Replacements in a minibinder against a cyanobacterial PIN domain

A tryptophan, the only one at this binding site, sits in a helix among leucines and isoleucines, with charged and polar residues on the surrounding helices and loops. The target is a PIN domain-containing protein from Cyanophyceae, possibly just one domain of it, and the binder has 92 residues. All structures and binding effects here come from computation, with nothing measured.

Target sequence: MKAIFADTFYWIALINSRDTWHLRAIEVSQELSNSPLIISDGIIDELFAYSSKRGDLMRLKVSELYKIFLKDPNIQIIFYTPEIRQKGIDLYEQRPDKGYSLVDCISMVIMKEIGISEVLTNDKHFAQEGFTILFPE

Starting binder: QKVIDPGADNQGLALLLLMFPDDDPDVDYKGKSVVITDSDGKKAEHTVLEAKLEKDKDGNIINTVKALVKDDDGEEIVTYRYNLNKHTLIVL

A model of the two together, with the target as the first chain:
Amino acid sequence: MKAIFADTFYWIALINSRDTWHLRAIEVSQELSNSPLIISDGIIDELFAYSSKRGDLMRLKVSELYKIFLKDPNIQIIFYTPEIRQKGIDLYEQRPDKGYSLVDCISMVIMKEIGISEVLTNDKHFAQEGFTILFPE
Amino acid sequence: QKVIDPGADNQGLALLLLMFPDDDPDVDYKGKSVVITDSDGKKAEHTVLEAKLEKDKDGNIINTVKALVKDDDGEEIVTYRYNLNKHTLIVL
């Protein structure tokens, strides 16, 4: 099984029924039920930031999702080290004209170091760096 | 009643139960089907018949989902009850 990086976009689409990608993300999740998923500290932080002002249910869903991340053997959390963070900052500085966030840059560094090429996102920034986005529309 | 450890025992089911139901009355999952593969590789199609989000007397948010579950051996109706605050899943 090839591992796949799961961007914040994917998790939000799954847990927020009002997301325009909600039904598509559910379909994709069933197609990938056996594939190992990779996330990072940055993805977790973005999920909690996203939910913080969206009401009790969304806040609770993100907290529950985090507990699933900790227990699910099919999901691996890559925790930031000073070295990974610095590599992300280096990429951020090398692409001054692209508008990449630091979280995206660190995600790309993780993907390159682990040797994974596919990411559950619609964000074309990943495609610009040669990764395969799984929500291309 | 069977207690399931979300994420450890059946991650596909636990994740899908976070998606059902939503407090948005415009979202209708009734009749939607998903195929869930268990840890042994056995597949079962779950078709949502009813889903209800409610608070109990202690303020816990409870997601109750009634599904028609179909596999090669037949079909049955299963009711899942997920307490989001306590991170517990019960099959009724």

At the outset, the binder's first helix lies against the target's Leu14, Leu65 and Ile68. A loop reaches target Ser17, Arg18 and His22, while strands and loops further along meet target Gln30, Leu57, Leu60 and Glu64. Below, target residues are labelled as such, and all others belong to the binder. Each mutant is made from the running best and compared with it.

The first mutant combines Asp23Phe and His87Val. Asp23, in a loop, grazes target Arg18, while His87, in the fifth strand, hydrogen-bonds to target Glu64 and rests against it and Lys67. Predicted affinity falls sharply. No reliable pose emerges, so there are no new contacts to inspect. Both replacements put hydrophobic groups beside charges, a plausible cost, but their effects cannot be separated.

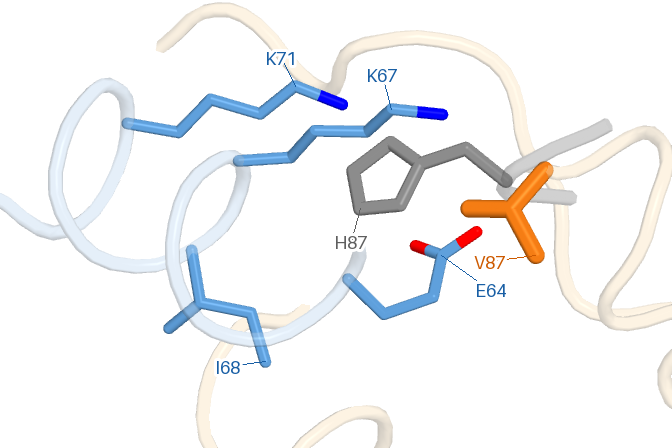
His87Val near target Glu64, Lys67, Ile68 and Lys71, with the old side chain gray, the new one orange and target residues blue. Dashes in these pictures mark polar contacts in a single prediction; the text follows the consensus of the predictions, so the two can differ.

Next come Asp5Asn and Leu15Met. The loop residue Asp5 forms a salt bridge with target Lys71, and Leu15, in the first helix, lightly touches target Trp11, Leu14, Leu65 and Ile68. The modelled interface deteriorates. Asn5 has no lasting contact, Met15 settles against target Leu14 and Leu65, and Leu84 loses target Glu64. Either the missing charge or a poorer fit of the flexible methionine could be responsible.

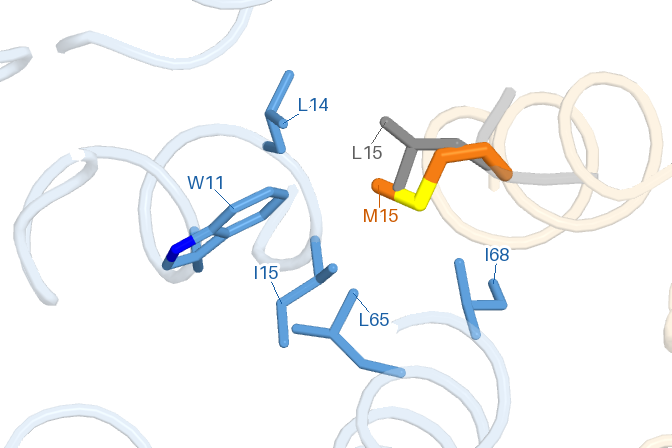
Leu15Met with target Trp11, Leu14, Ile15, Leu65 and Ile68.

Gly7Val and Leu15His change that same leucine and a loop glycine that skims target Ile68, Lys71, Asp72 and Pro73. The predicted effect is negative. Val7 lies against target Lys67, Ile68 and Lys71, and His15 against Ile68, but the Asp5 salt bridge and Leu84's contact with target Glu64 disappear. Valine may restrict the loop, and histidine may be too polar for its hydrophobic surroundings.

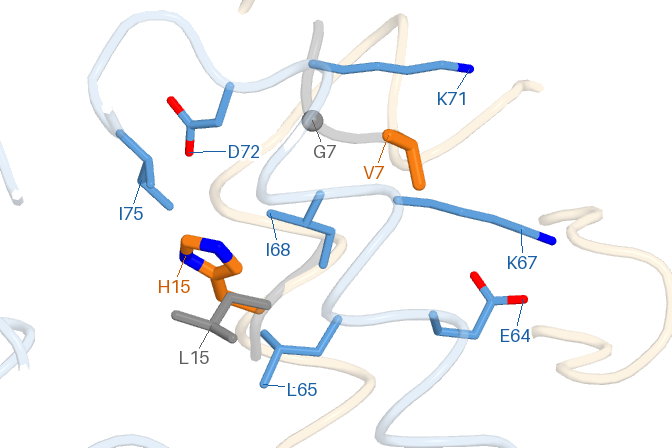
Gly7Val and Leu15His with target Glu64, Leu65, Lys67, Ile68, Lys71, Asp72 and Ile75.

Tyr29Asn alone shortens a loop residue that hydrogen-bonds to target His22 and sits against it. It is predicted to be neutral. Asn29 makes no stable contact and the pose shifts: Leu13, Leu16 and Leu17 pick up target Trp11, Ile68 and Leu14 respectively, while Gln11 and Leu18 give up some packing. The new hydrophobic contacts may offset the losses. Tyr29 stays.

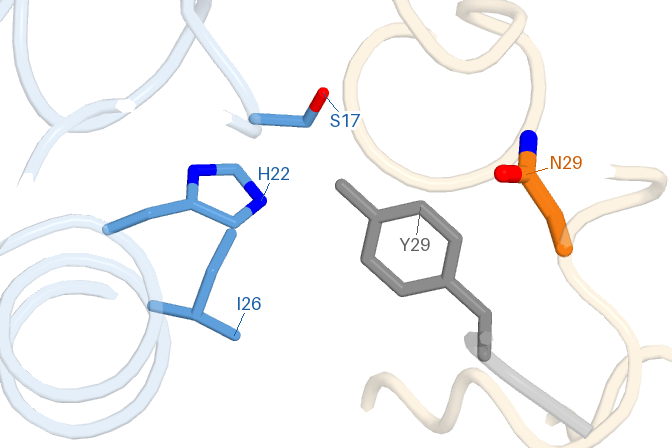
Tyr29Asn with target Ser17, His22 and Ile26.

Gly7Ser comes with Val34Gln, which changes a first-strand valine resting on target Gln30. The result is a predicted loss. Ser7 only brushes target Lys67 and Lys71, and Gln34 only brushes target Ser29 and Gln30. Tyr29 gains target Ile26 and Ser33 a backbone hydrogen bond to target Gln30, but the Asp5 salt bridge goes, as does packing by Asp24 and Val27. Both Gly7 mutants lose that bridge, hinting that glycine helps shape the loop.

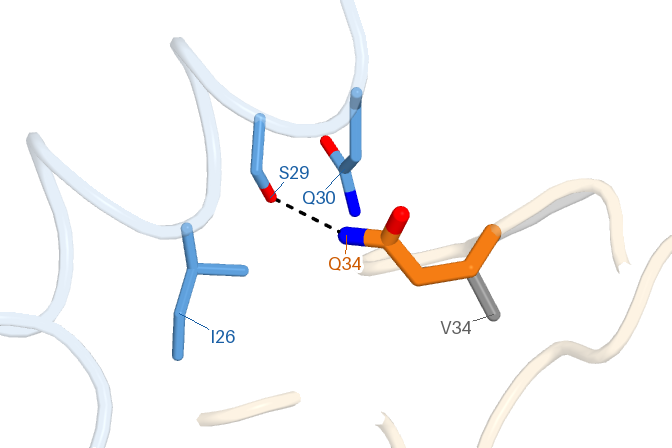
Val34Gln with target Ile26, Ser29 and Gln30, the old binder laid onto the new pose.

Asp5Glu lengthens the partner of target Lys71, and Thr64Ile changes a third-strand residue with no regular target contact. Predicted affinity is essentially unchanged. Glu5 preserves the salt bridge and adds packing against the lysine, while Ile64 stays out of the interface. Either acid apparently serves here, and neither replacement is kept.

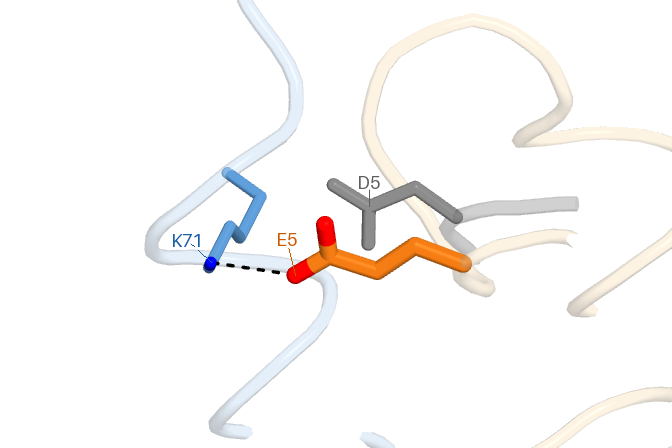
Asp5Glu with target Lys71.

Leu15Lys, on its own, puts a charge where leucine lightly touches the hydrophobic patch around target Trp11. It is predicted to be deleterious. Lys15 lies along target Ile68 and even forms a salt bridge with target Asp72. The likely explanation is that this ion pair does not repay the cost of bringing a charge into a greasy pocket.

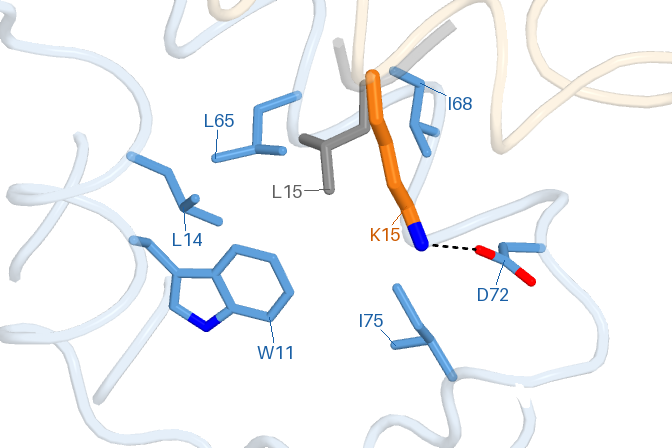
Leu15Lys with target Trp11, Leu14, Leu65, Ile68, Asp72 and Ile75.

Pro6Gln and Leu84Ser alter two loops. Pro6 just reaches target Lys71, and Leu84 leans on target Leu60 and Glu64. The predicted loss is large, and the binder finds no dependable pose. Serine would leave target Leu60 with less hydrophobic cover, though a contribution from Gln6 cannot be excluded.

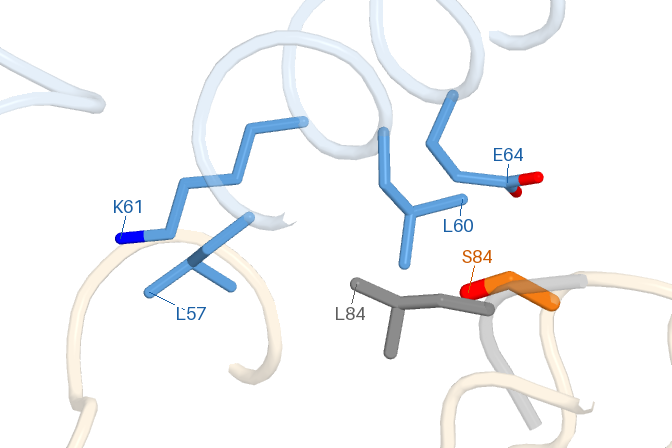
Leu84Ser with target Leu57, Leu60, Lys61 and Glu64.

Ala14Leu enlarges a first-helix residue touching target Ile68, and Lys32Leu changes a first-strand residue with no consistent partner. The modelled interface improves. Leu14 retains target Ile68, Leu32 gains target Ile26, and Gln11 now also lies against target Ile68 and Lys71. Better coverage of the two isoleucines is a reasonable explanation, although neither leucine can be credited alone. The Asp5 salt bridge vanishes, so it is evidently dispensable. This becomes the running best.

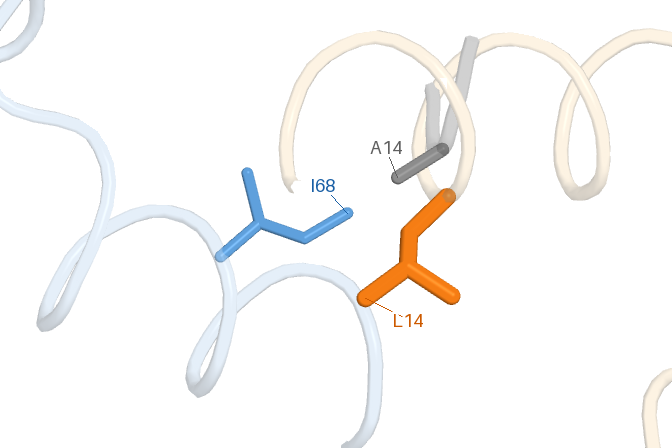
Ala14Leu with target Ile68.

Tyr29Leu again replaces the ring that touches and hydrogen-bonds to target His22. Predicted affinity falls. Leu29 still meets the histidine but cannot form the hydrogen bond, and Val27 loses target Ser17. Since asparagine also lost that bond yet was neutral earlier, the bond cannot be the whole story. Perhaps leucine lacks the compensation that the shifted pose supplied.

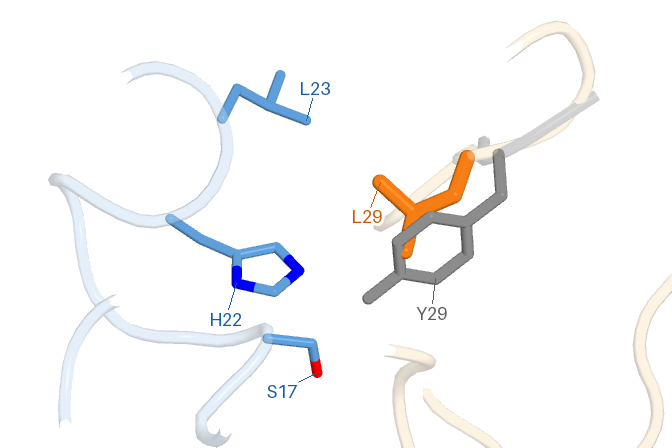
Tyr29Leu with target Ser17, His22 and Leu23.

Gln11Ala is paired with Pro21Trp. The helical Gln11 spans target Ile68, Lys71 and Asp72, and the loop residue Pro21 touches target Lys61. The predicted effect is strongly negative. Ala11 keeps only target Asp72, while Trp21 meets target Leu57 and Lys61, and Phe20 gains target Ile26. Val35 loses its backbone hydrogen bond to target Gln30, and Lys55 and Ile61 both lose target Asp56. Alanine probably covers too little, and the bulky tryptophan may dislodge more distant contacts.

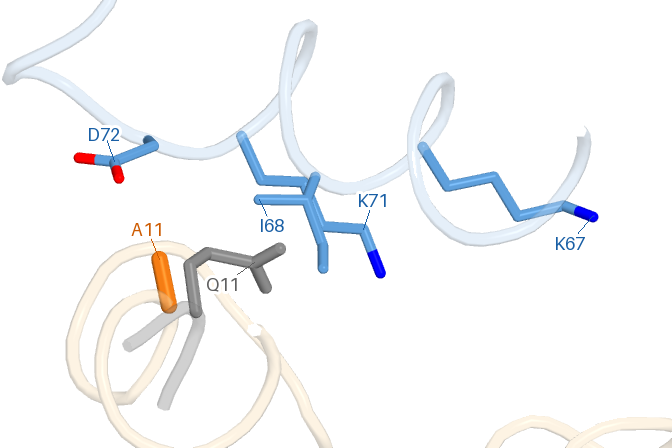
Gln11Ala with target Lys67, Ile68, Lys71 and Asp72.

Val27Ala together with Tyr29Asn trims the loop residues touching target Ser17 and His22, respectively. The modelled interface deteriorates badly. Neither new residue holds a contact, and the pose moves, bringing Leu16 onto target Ile68 but pulling Gln11 off all its partners. Tyr29Asn was tolerated in the starting design, so the added Val27Ala, the changed background, or both could explain the difference.

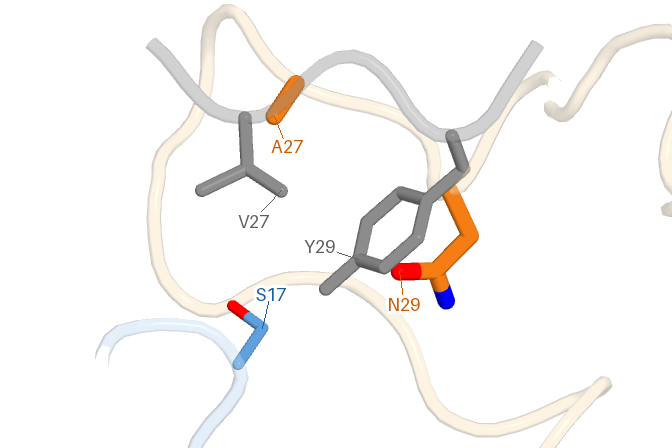
Val27Ala and Tyr29Asn with target Ser17, the old binder laid onto the new pose.

Leu16Phe changes a first-helix residue with no persistent target contact, and Phe20Leu a loop residue grazing target Ile26. Together they are predicted to be beneficial. Phe16 remains out of contact, while Leu20 makes a backbone hydrogen bond to target Lys61. The swap may help the end of the helix seat itself, but the contacts explain little. Both replacements join the running best.

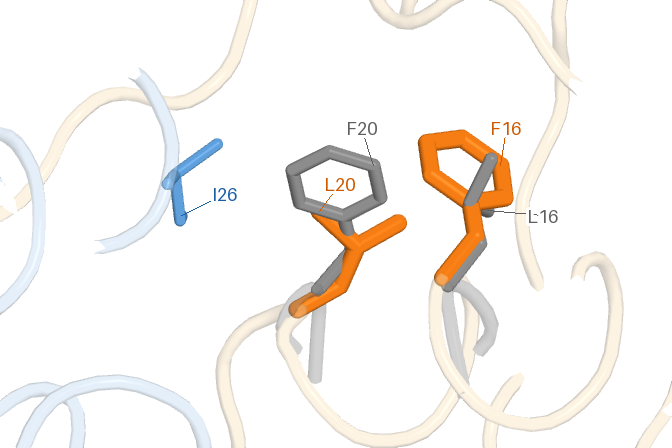
Leu16Phe and Phe20Leu with target Ile26.

Pro6Leu alone replaces the proline that skims target Lys71. Predicted affinity rises. Leu6 itself still hardly reaches the lysine, but Leu15 now packs against target Ile68, and Asp22 against target Ser17, with a hydrogen bond to its backbone. The effect therefore looks indirect, perhaps through a change in loop shape. The failed pose with Gln6 cautions against assuming that any substitute for proline would do. Leu6 is carried forward.

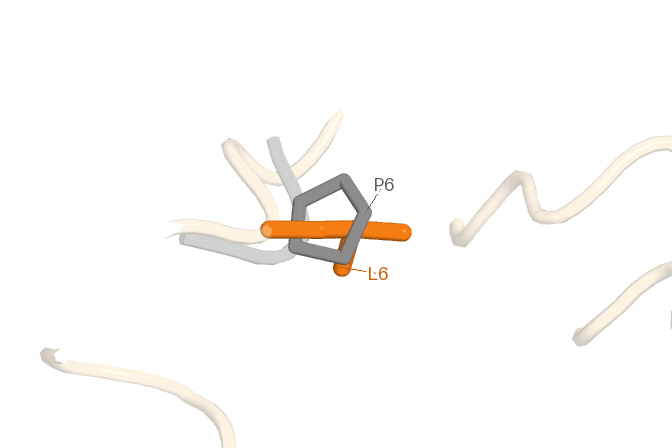
Pro6Leu, with no target residue close enough to be drawn.

Leu18Ile and Asp24Glu are both conservative replacements. Leu18, in the first helix, lies against target Lys61, Glu64 and Leu65 and makes a backbone hydrogen bond to that lysine, while Asp24 rests on target Arg18. The pair gives a predicted loss. Ile18 keeps the hydrogen bond but stops packing on target Lys61, Glu24 trades packing for a salt bridge with target Arg18, and Asn85 loses target Leu60. Shape may matter at either position, since isoleucine branches nearer the backbone and glutamate reaches further.

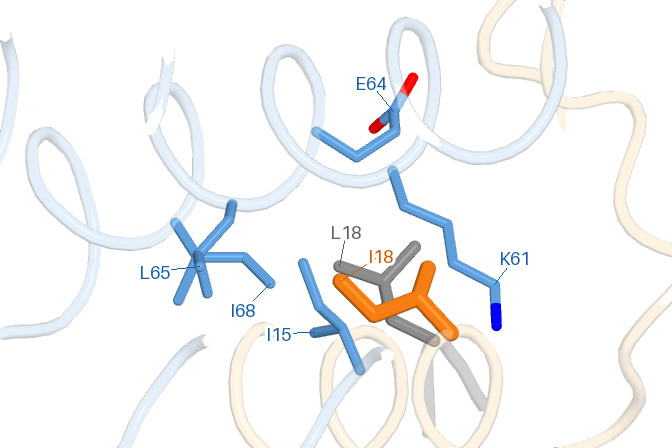
Leu18Ile with target Ile15, Lys61, Glu64, Leu65 and Ile68.

Asp5Lys reverses a charge that now has no regular partner, and Val35Ile enlarges a first-strand residue with a backbone hydrogen bond to target Gln30. The predicted effect is neutral. Lys5 stays unengaged and Ile35 keeps the bond, as one would expect of a backbone interaction. Leu84 regains target Glu64, while Asp22 loses its bond to the backbone of target Ser17. The running best stands.

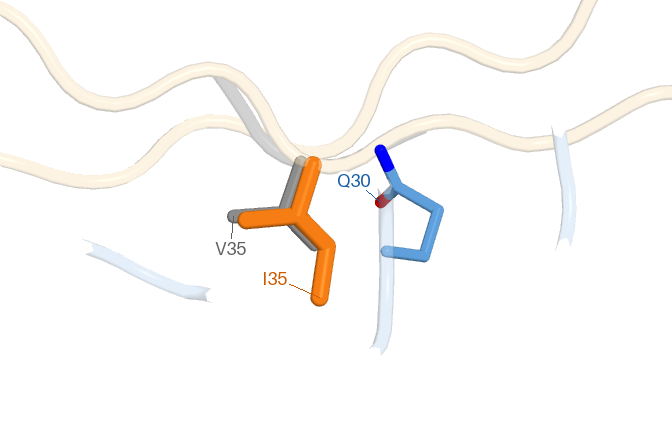
Val35Ile with target Gln30.

Asp24Leu, by itself, replaces the loop aspartate lying against target Arg18. Predicted affinity falls steeply. Leu24 touches both target Ser17 and Arg18, but Asp22 loses its hydrogen bond to that serine's backbone. A negative charge probably suits the arginine and helps organize the loop. Glutamate kept the charge in a mutant that also fared worse, though less so, so aspartate's length may count too.

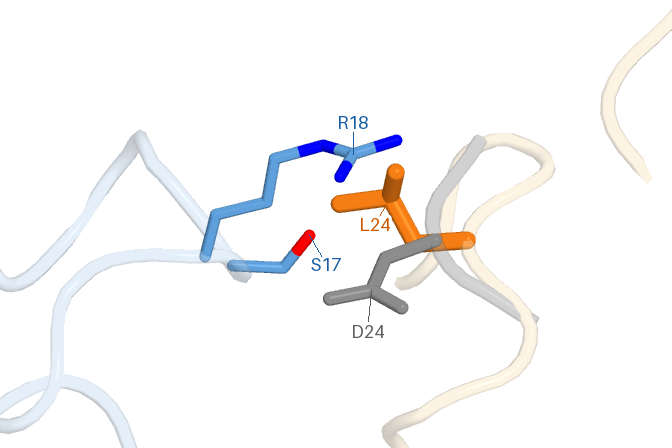
Asp24Leu with target Ser17 and Arg18.

Leu6Pro restores proline at the position skimming target Lys71, and Leu84Phe enlarges the residue on target Leu60. The combination is predicted to be deleterious. Pro6 has no stable contact, while Phe84 spreads over target Leu57, Leu60 and Lys61. Met19 gains a backbone hydrogen bond to target His22, but Asp22, Ile61 and Tyr82 lose packing on target Ser17, Leu60 and Glu64, respectively. The ring may crowd its neighbours, yet undoing Pro6Leu could by itself account for the decline.

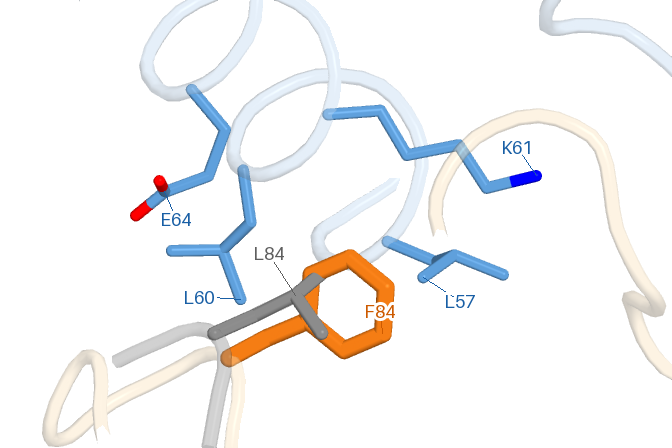
Leu84Phe with target Leu57, Leu60, Lys61 and Glu64.

Gln11Met and Val27Ala change the residue spanning target Ile68, Lys71 and Asp72 and one that now only brushes target Ser17. The modelled interface holds level. Met11 keeps the same partners, Ala27 has none, and Leu6 gains a backbone hydrogen bond to target Lys71. Set beside the alanine mutant, this suggests that reach matters more than polarity at position 11. Val27 seems expendable here, with Tyr29 in place. Neither replacement is kept.

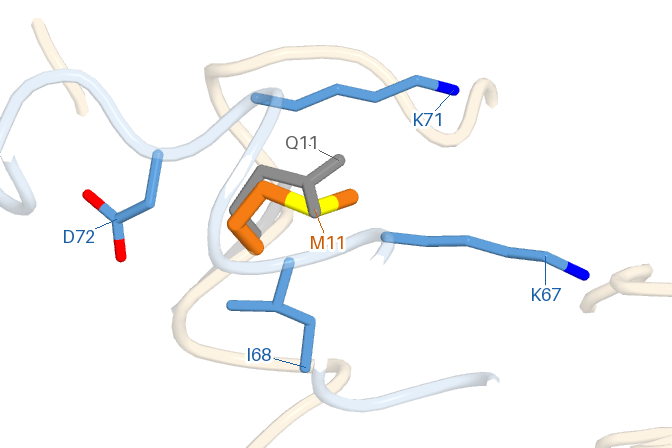
Gln11Met with target Lys67, Ile68, Lys71 and Asp72.

The overall best design carries Pro6Leu, Ala14Leu, Leu16Phe, Phe20Leu and Lys32Leu. Its interface is modelled with confidence, and the predicted gain over the start is large.

Final binder: QKVIDLGADNQGLLLFLLMLPDDDPDVDYKGLSVVITDSDGKKAEHTVLEAKLEKDKDGNIINTVKALVKDDDGEEIVTYRYNLNKHTLIVL

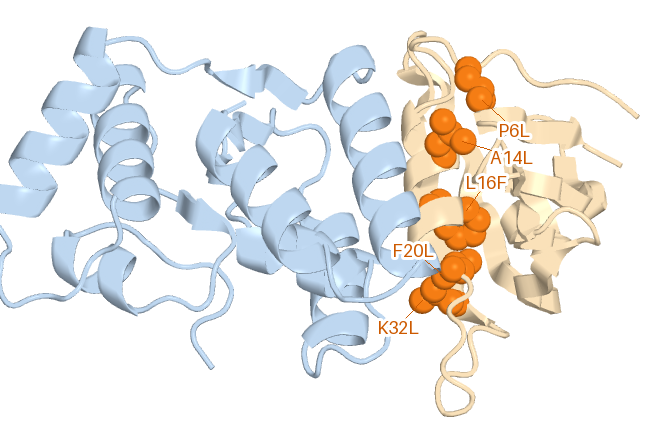
The whole final complex, with the target pale blue, the binder pale orange and side chains that differ from the start as orange spheres.

For this target, the predictions favor a largely hydrophobic helix face, with leucines at 14, 15 and 18 against target Ile68 and Leu65, Met19 against target Leu14 and Ile26, and a long side chain such as glutamine or methionine at 11. They also favor Leu32 on target Ile26, Leu53, Ile61 and Leu84 over target Leu57 and Leu60, and Leu6 and the Phe16 and Leu20 pair for their apparently indirect effects. The polar parts of the site are matched by aspartates at 22 to 24 near target Ser17, Arg18 and Lys61, Tyr29 at target His22, the backbone of 35 at target Gln30, and Tyr82 and His87 at target Glu64. Some of these positions were never varied, so their support comes from the modelled contacts alone.

The predictions argue against lysine at 15, leucine at 24 or 29, and shrinking 27 and 29 together. With less certainty, because the replacements came in pairs, they discourage replacing Gly7, Leu18, Asp23, Leu84 or His87, truncating Gln11, or adding bulk at 21. An extra salt bridge or a wider contact is no guarantee of a predicted gain, especially if it costs contacts elsewhere.